Researcher: The target is a bacterial DUF2203 family protein: MPRRHFTPKQANRTLPLVRRIAADILAAGDELRSLGETPPAESVQALRQRIRDLMDELESIGCSWRDWDFETGLVDFPARIDGRPVLLCWRSDEETITWYHTPEGGYAARRPIPADLL
The starting minibinder is: MSVEQYLDAIRNAIDAGDLKKVLDLLRELVKEHIKEPEKIAQALRMLANMVALFDIDPDNKDVKKFIKELKEKSPVMKELGDELEKQIKALNPR

Modelled complex:
């Protein structure tokens, strides 16, 4: 499927939905961690499948889950700034989407979105 | 590379399903940042979750070899390796 591109304003309008999905992913991760040392296989498989389904839901919206330790939540939104492809970057403890990075630079190199685009 | 750059690289390798690359990046992270065990533990949780969510064999030889090597680095790394083994086992019952 072709990837959707967001403006920063569009991504921020979508954020209430994305925040809910991210919270559900993190809650499923917490539940998975709390199952103890010898959990029932069916319970583990169901939670793993729920996490995969929720990540697929983010993809269907046009964004991608990036937090593989499932503790904080990182979501990237494909975008263009000054005609260049970038990823808008949201960490789930942030109130709004105000950062971006190049695909190559990643989270470590994220920069503020120019205020006039927000 | 900084710790955060390693974490980004590991995220990209997981997205690609490239277990060997993830393990190579983890080896470099441990070598260069052994004094940041909290960040190493974070990266190890990412490996455990990759094994679970991509249905990788929990007894995968490359993963077992990495854990053995990790445990030999220091008493702190042995504790992290023991915890990683517990996480993989709990996430892949039977």
């Amino acid at each position: 499927m072709p990837r959707r591109h967001f403006t920063p304003k569009q991504a921020n309008r979508t954020l209430p939905l994305v925040r809910r999905i991210a919270a559900d992913i993190l809650a499923a991760g917490d539940e998975l961690r709390s199952l103890g040392e010898t959990p029932p296989a069916e319970s583990v498989q169901a939670l793993r499948q729920r996490i995969r389904d929720l990540m697929d839901e983010l993809e269907s919206i046009g964004c991608s889950w990036r937090d593989w330790d499932f503790e904080t939540g990182l979501v990237d939104f494909p975008a263009r700034i000054d005609g260049r492809p970038v990823l808008l970057c949201w960490r789930s403890d942030e109130e709004t989407i105000t950062w971006y990075h190049t695909p190559e630079g990643g989270y470590a190199a994220r920069r503020p979105i120019p205020a006039d685009l927000l | 590379m900084s710790v955060e750059q390693y974490l980004d690289a590991i995220r990209n390798a997981i997205d690609a399903g490239d277990l060997k690359k993830v393990l190579d990046l983890l080896r470099e992270l441990v070598k260069e940042h052994i004094k940041e065990p909290e960040k190493i533990a974070q990266a190890l949780r990412m490996l455990a979750n990759m094994v679970a969510l991509f249905d990788i064999d929990p007894d995968n030889k490359d993963v077992k070899k990495f854990i053995k090597e990790l445990k030999e680095k220091s008493p702190v790394m042995k504790e992290l390796g023991d915890e990683l083994e517990k996480q993989i086992k709990a996430l892949n019952p039977r």

Modeller: All structures and outcomes here are computed, and none has experimental support.

Researcher: Would A52->F be predicted to make the binder better?

Modeller: Probably not; it looks about the same. In helix 3, the phenylalanine keeps alanine's contact and backbone hydrogen bond with target R48, and also reaches target L32 and V44. Binder L53 and L91 lose their hold on R48, which may cancel the gain. The starting design remains the template for the next round.

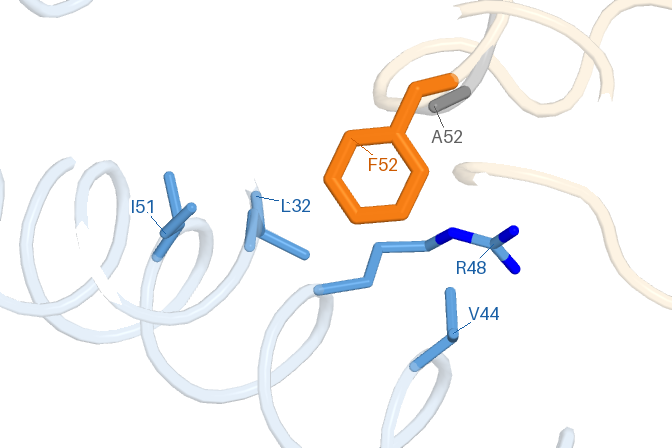
A52->F beside target L32, V44, R48 and I51, with the old side chain gray, the new one orange and target residues blue. Throughout, dashed lines are the polar contacts of just the one model drawn; the discussion ignores those that don't recur across predictions.

Researcher: What is the expected impact of L91->W on binding strength?

Modeller: Predicted strength decreases. The helix 5 leucine rests against target L32 and hydrogen-bonds through its backbone to target R48. Tryptophan engages L32 and neighbouring R33, but the R48 bond goes, as does binder R45's salt bridge with target D69. The bulky ring may shift how the binder sits. Leucine stays.

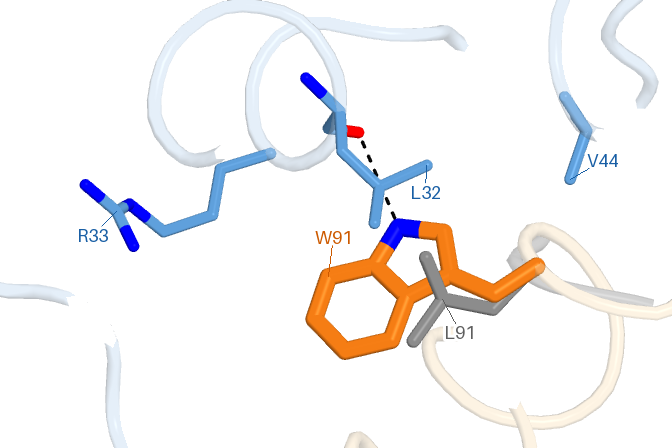
L91->W with target L32, R33 and V44.

Researcher: Does Q87->R make this a weaker binder in the predictions?

Modeller: No, a stronger one. The helix 5 glutamine has no lasting contact with the target, whereas arginine hydrogen-bonds to the backbone of target L32. Its longer reach probably brings a donor to a carbonyl that glutamine misses. This becomes the template.

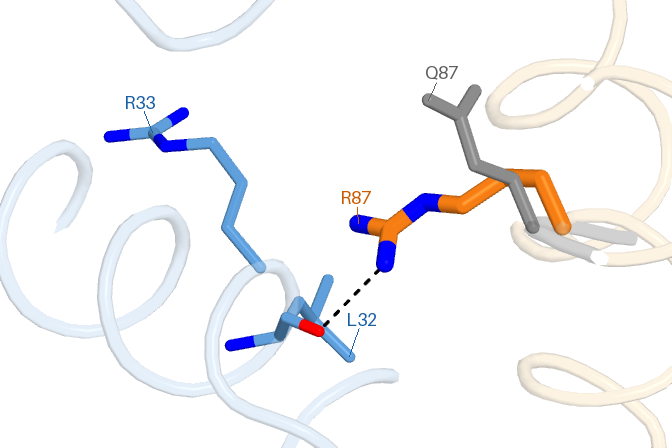
Q87->R near target L32 and R33.

Researcher: Would N49->V improve the binder?

Modeller: Probably not; it looks far worse. In helix 3, asparagine hydrogen-bonds to the backbone of target W68 and lies against target F70. With valine, the complex cannot be placed reliably. Valine's side chain forms no hydrogen bonds, so I infer that the amide is an important anchor. We keep asparagine.

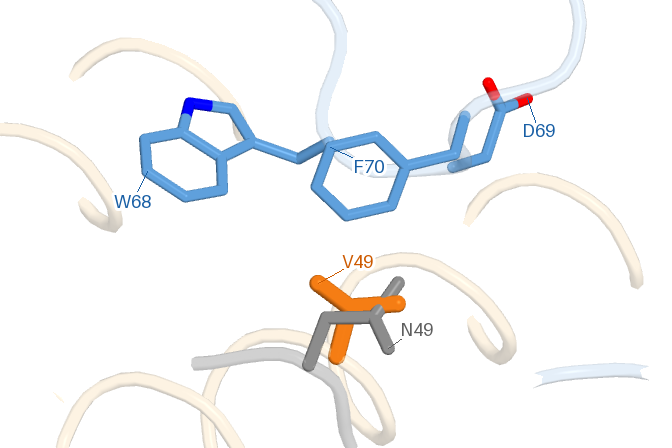
N49->V with target W68, D69 and F70.

Researcher: How should N92->Q affect binding strength?

Modeller: It falls sharply in the prediction. This asparagine, in the loop after helix 5, only grazes target R48, and glutamine only grazes R48 and target V44. The contacts don't explain so large a drop. The template stands.

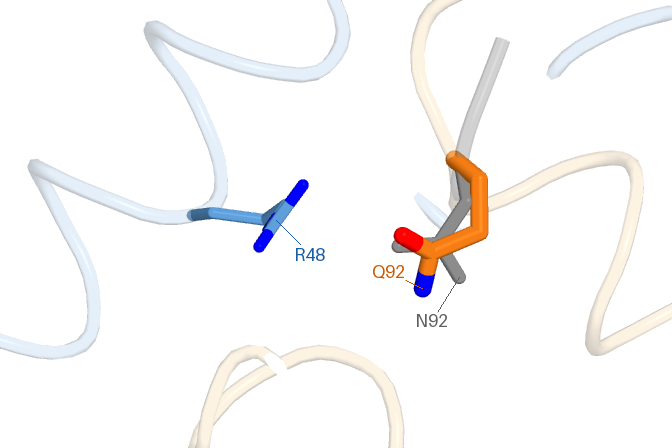
N92->Q beside target R48.

Researcher: Does A52->E weaken predicted binding?

Modeller: Yes, greatly. Glutamate still touches target R48, but forms no salt bridge and loses the backbone hydrogen bond that both alanine and phenylalanine make. Since the large ring is tolerated, the trouble is probably a poorly paired charge rather than size. Alanine stays.

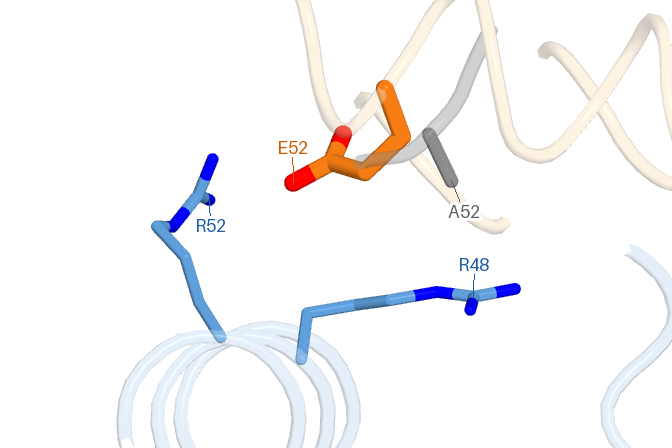
A52->E with target R48 and R52.

Researcher: Would D8->P give a better binder?

Modeller: Probably not; it looks much worse. The helix 1 aspartate sits against target G106 and Y107 and hydrogen-bonds to the backbone of Y107 and A108. Proline merely touches A108. Binder N12 also loses its bond to target R66, and binder R45 its salt bridge with target D69. Lacking a backbone NH, proline may distort the helix. It is dropped.

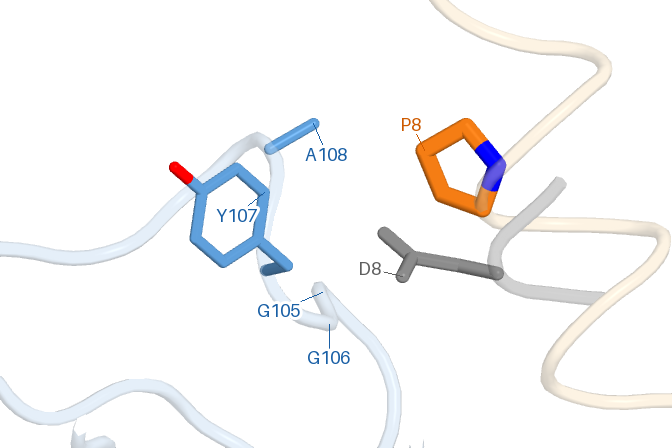
D8->P beside target G105, G106, Y107 and A108.

Researcher: What does K73->A do to binding strength?

Modeller: Predicted strength is essentially unaffected. Neither lysine nor alanine engages the target from this spot in helix 4. Binder R11 slips off target R66 at no apparent cost. The template is unchanged.

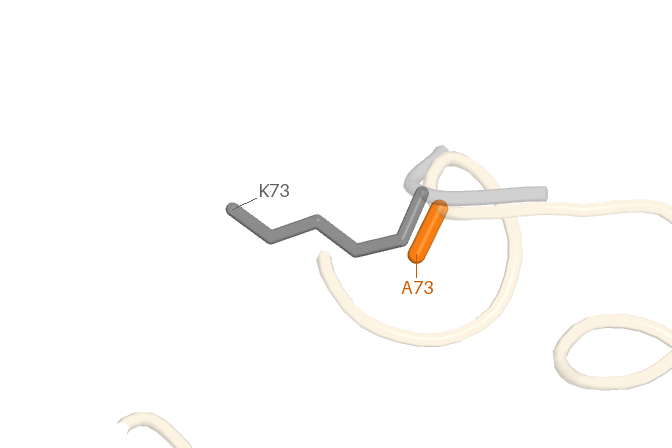
K73->A, with no target residue close enough to draw.

Researcher: Does Q5->M make the binder weaker?

Modeller: No, modelled binding is about the same. The helix 1 glutamine just brushes target A108, and methionine makes no persistent contact, so there seems little to lose. We keep glutamine.

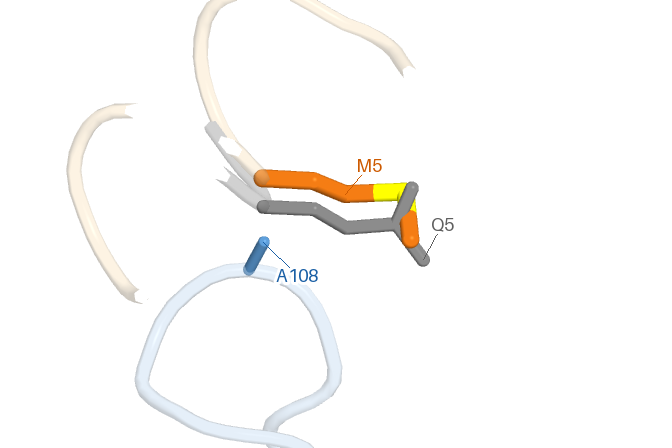
Q5->M near target A108.

Researcher: Would D8->E be an improvement?

Modeller: Probably not; it looks unchanged. Glutamate still touches target G106, but trades the backbone hydrogen bonds for a salt bridge with target R66. Binder R11 also comes close to R66, a pairing of like charges. Those hydrogen bonds thus seem replaceable, suggesting that proline suffers from distorting the helix or offering no polar substitute. Aspartate stays.

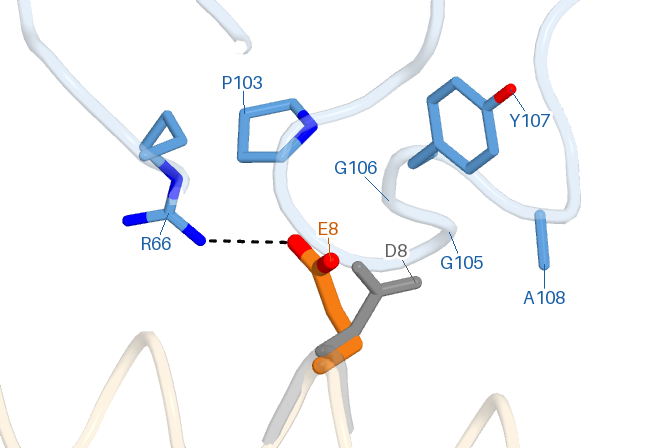
D8->E with target R66 and the loop around G106 and Y107.

Researcher: What impact is expected from D55->P?

Modeller: Predicted binding strength drops steeply. In the loop after helix 3, aspartate forms a salt bridge with target R48, while proline holds nothing on the target. Both the missing charge and a stiffened loop could contribute. The substitution is discarded.

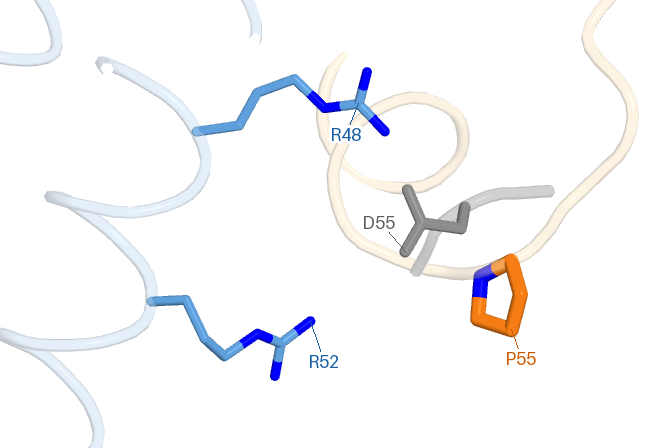
D55->P near target R48 and R52.

Researcher: Does I14->L make this a weaker binder?

Modeller: Yes, much weaker in the prediction. Both side chains meet target W68 from helix 1, but with leucine, binder R11 loses W68 and binder L91 loses its backbone bond to target R48. Isoleucine's branching may shape the fit around the tryptophan ring, so equal hydrophobicity isn't enough. Isoleucine stays.

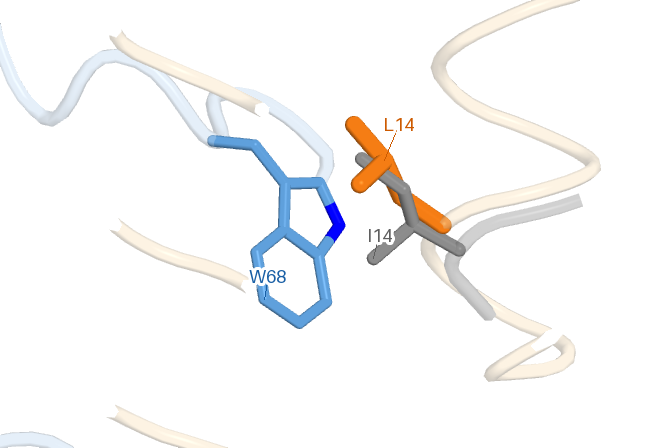
I14->L against target W68.

Researcher: Would R87->H make the binder better?

Modeller: Probably not; it looks worse. The hydrogen bond to target L32's backbone disappears, and nothing replaces it. Histidine, like the original glutamine, is presumably too short. Arginine remains.

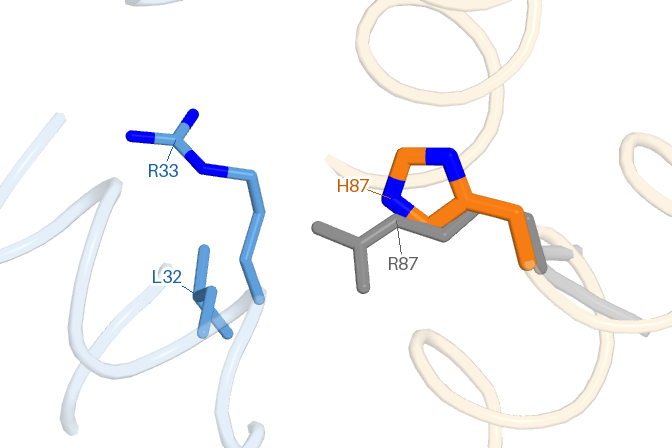
R87->H near target L32 and R33.

Researcher: How does I14->M affect binding strength?

Modeller: It is predicted to decrease. Methionine keeps contact with target W68, and binder M50 joins it there, but binder R11 again loses that ring. With leucine doing the same, isoleucine's shape seems to suit this cluster best. We keep it.

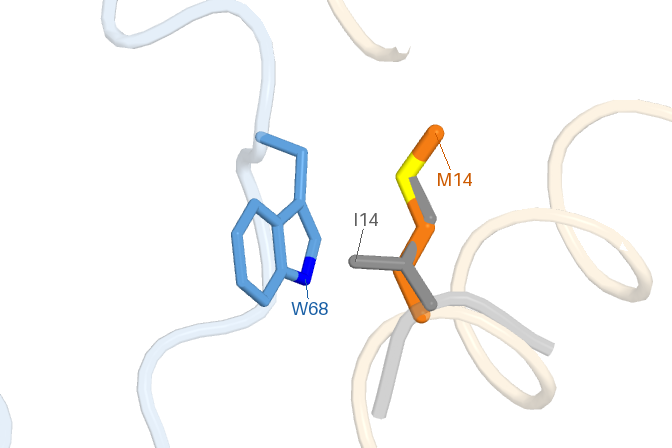
I14->M against target W68.

Researcher: Does D15->S weaken the binder?

Modeller: No, predicted binding is stronger. The helix 1 aspartate has a salt bridge with target R66 and a hydrogen bond to target W68. Serine hydrogen-bonds to both and nestles against R66. Binder R11 moves from R66 to target L74, and binder N12 from R66 to the backbone of target E104 and G105. The smaller, neutral side chain may let the helix settle better, outweighing the lost salt bridge. This is the new template.

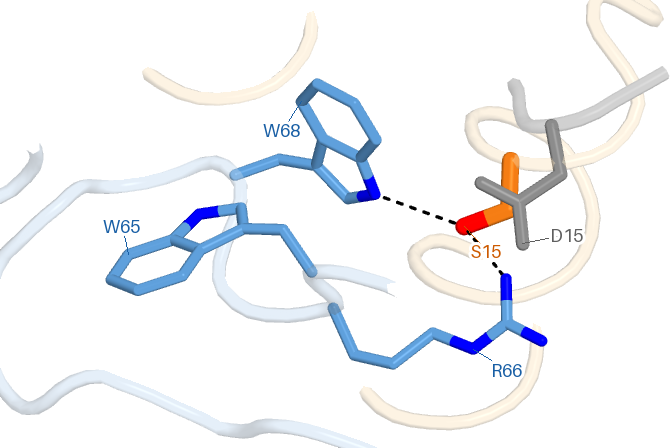
D15->S with target W65, R66 and W68.

Researcher: Would E38->P improve on that?

Modeller: Probably not; it looks about the same. Neither residue holds the target. Proline is often tolerated near the start of a helix, which may apply here in helix 3. Glutamate stays.

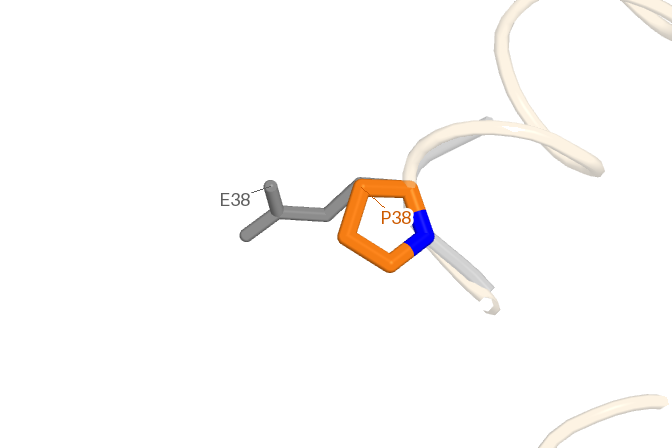
E38->P, with no target residue close enough to draw.

Researcher: What is the effect of P93->Y on binding strength?

Modeller: Predicted strength decreases. In the binder's tail, proline fits against target A41 and V44, whereas tyrosine only skims A41. Binder N12, S15 and A52 lose contacts too. That small hydrophobic patch seems to suit the compact ring, so proline stays.

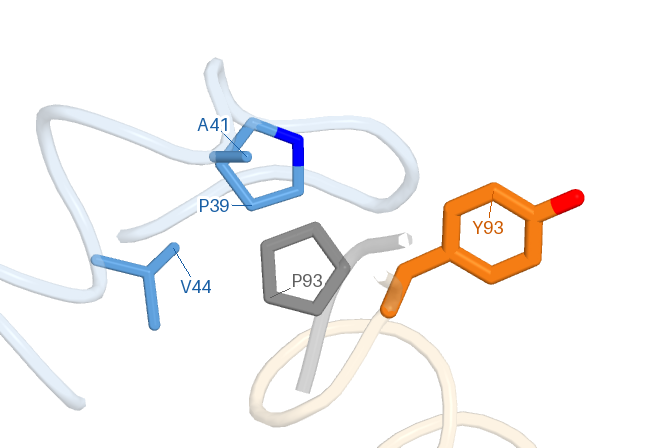
P93->Y beside target P39, A41 and V44.

Researcher: Does V22->T make the binder weaker?

Modeller: No, computed binding hardly changes. Neither residue reaches the target from helix 2. At target D69, binder R45 lets go while binder Q42 gains a hydrogen bond, perhaps compensating. The template stands.

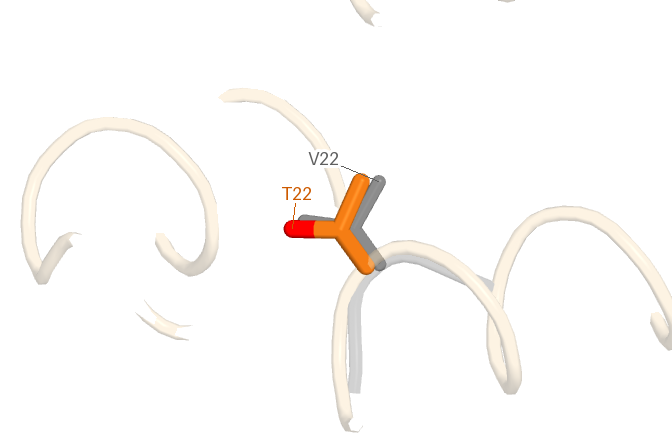
V22->T, with no target residue close enough to draw.

Researcher: Would E79->K make the binder better?

Modeller: Probably not; it looks unchanged. This helix 5 position has no stable target contact with either charge. Binder R87 adds a hydrogen bond to target L35's backbone without evident benefit. We keep glutamate.

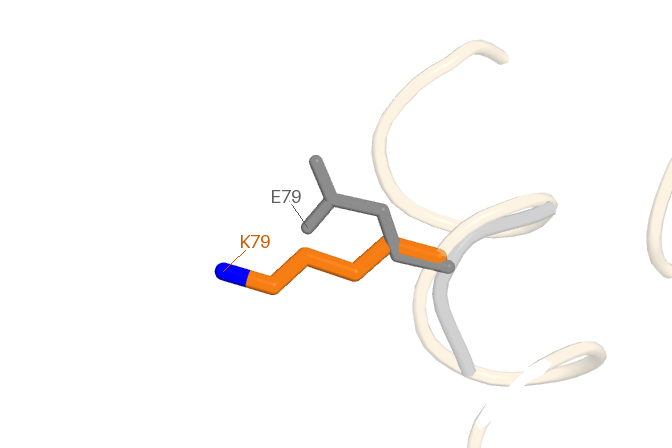
E79->K, with no target residue close enough to draw.

Researcher: Which design is best overall?

Modeller: The one carrying Q87->R and D15->S, whose modelled interface is confident and far better than the start's: MSVEQYLDAIRNAISAGDLKKVLDLLRELVKEHIKEPEKIAQALRMLANMVALFDIDPDNKDVKKFIKELKEKSPVMKELGDELEKRIKALNPR

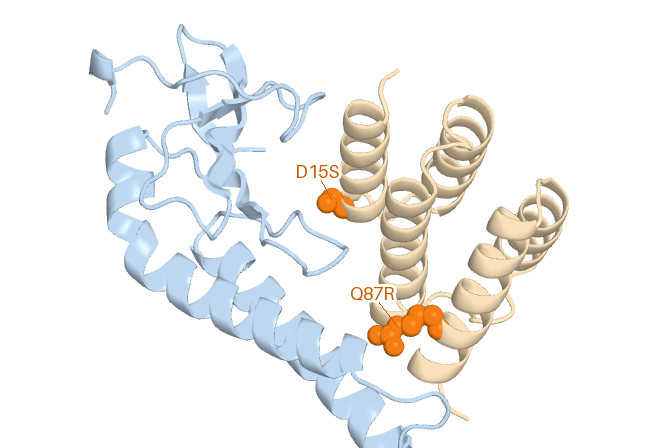
The final complex, with the target pale blue, the binder pale orange and side chains that differ from the start as orange spheres.

Researcher: What does this target want from a binder?

Modeller: The predictions favor a close hydrophobic fit around target W68, supplied by binder I14, M46 and F54 along with R11. Polar groups surround it: an amide at binder 49 for W68's backbone, a small hydroxyl at 15 for target R66 and W68, and R45 for target D69. An acid at binder 8 and N12 engage the target loop from E104 to A108.

Along the target's helices, they favor binder L53 against target R48, I51 and F70, and an aspartate at binder 55, which pairs with target R52 in the final model. Binder 52 should be uncharged and 92 an asparagine. A long arginine at 87 and leucine at 91 hold target L32, while proline at 93 covers target A41 and V44.

They disfavor proline at binder 8 or 55, valine at 49, glutamate at 52, histidine at 87, large aromatics at 91 or 93, and even conservative swaps at 14 or 92. Substitutions away from the interface make little predicted difference.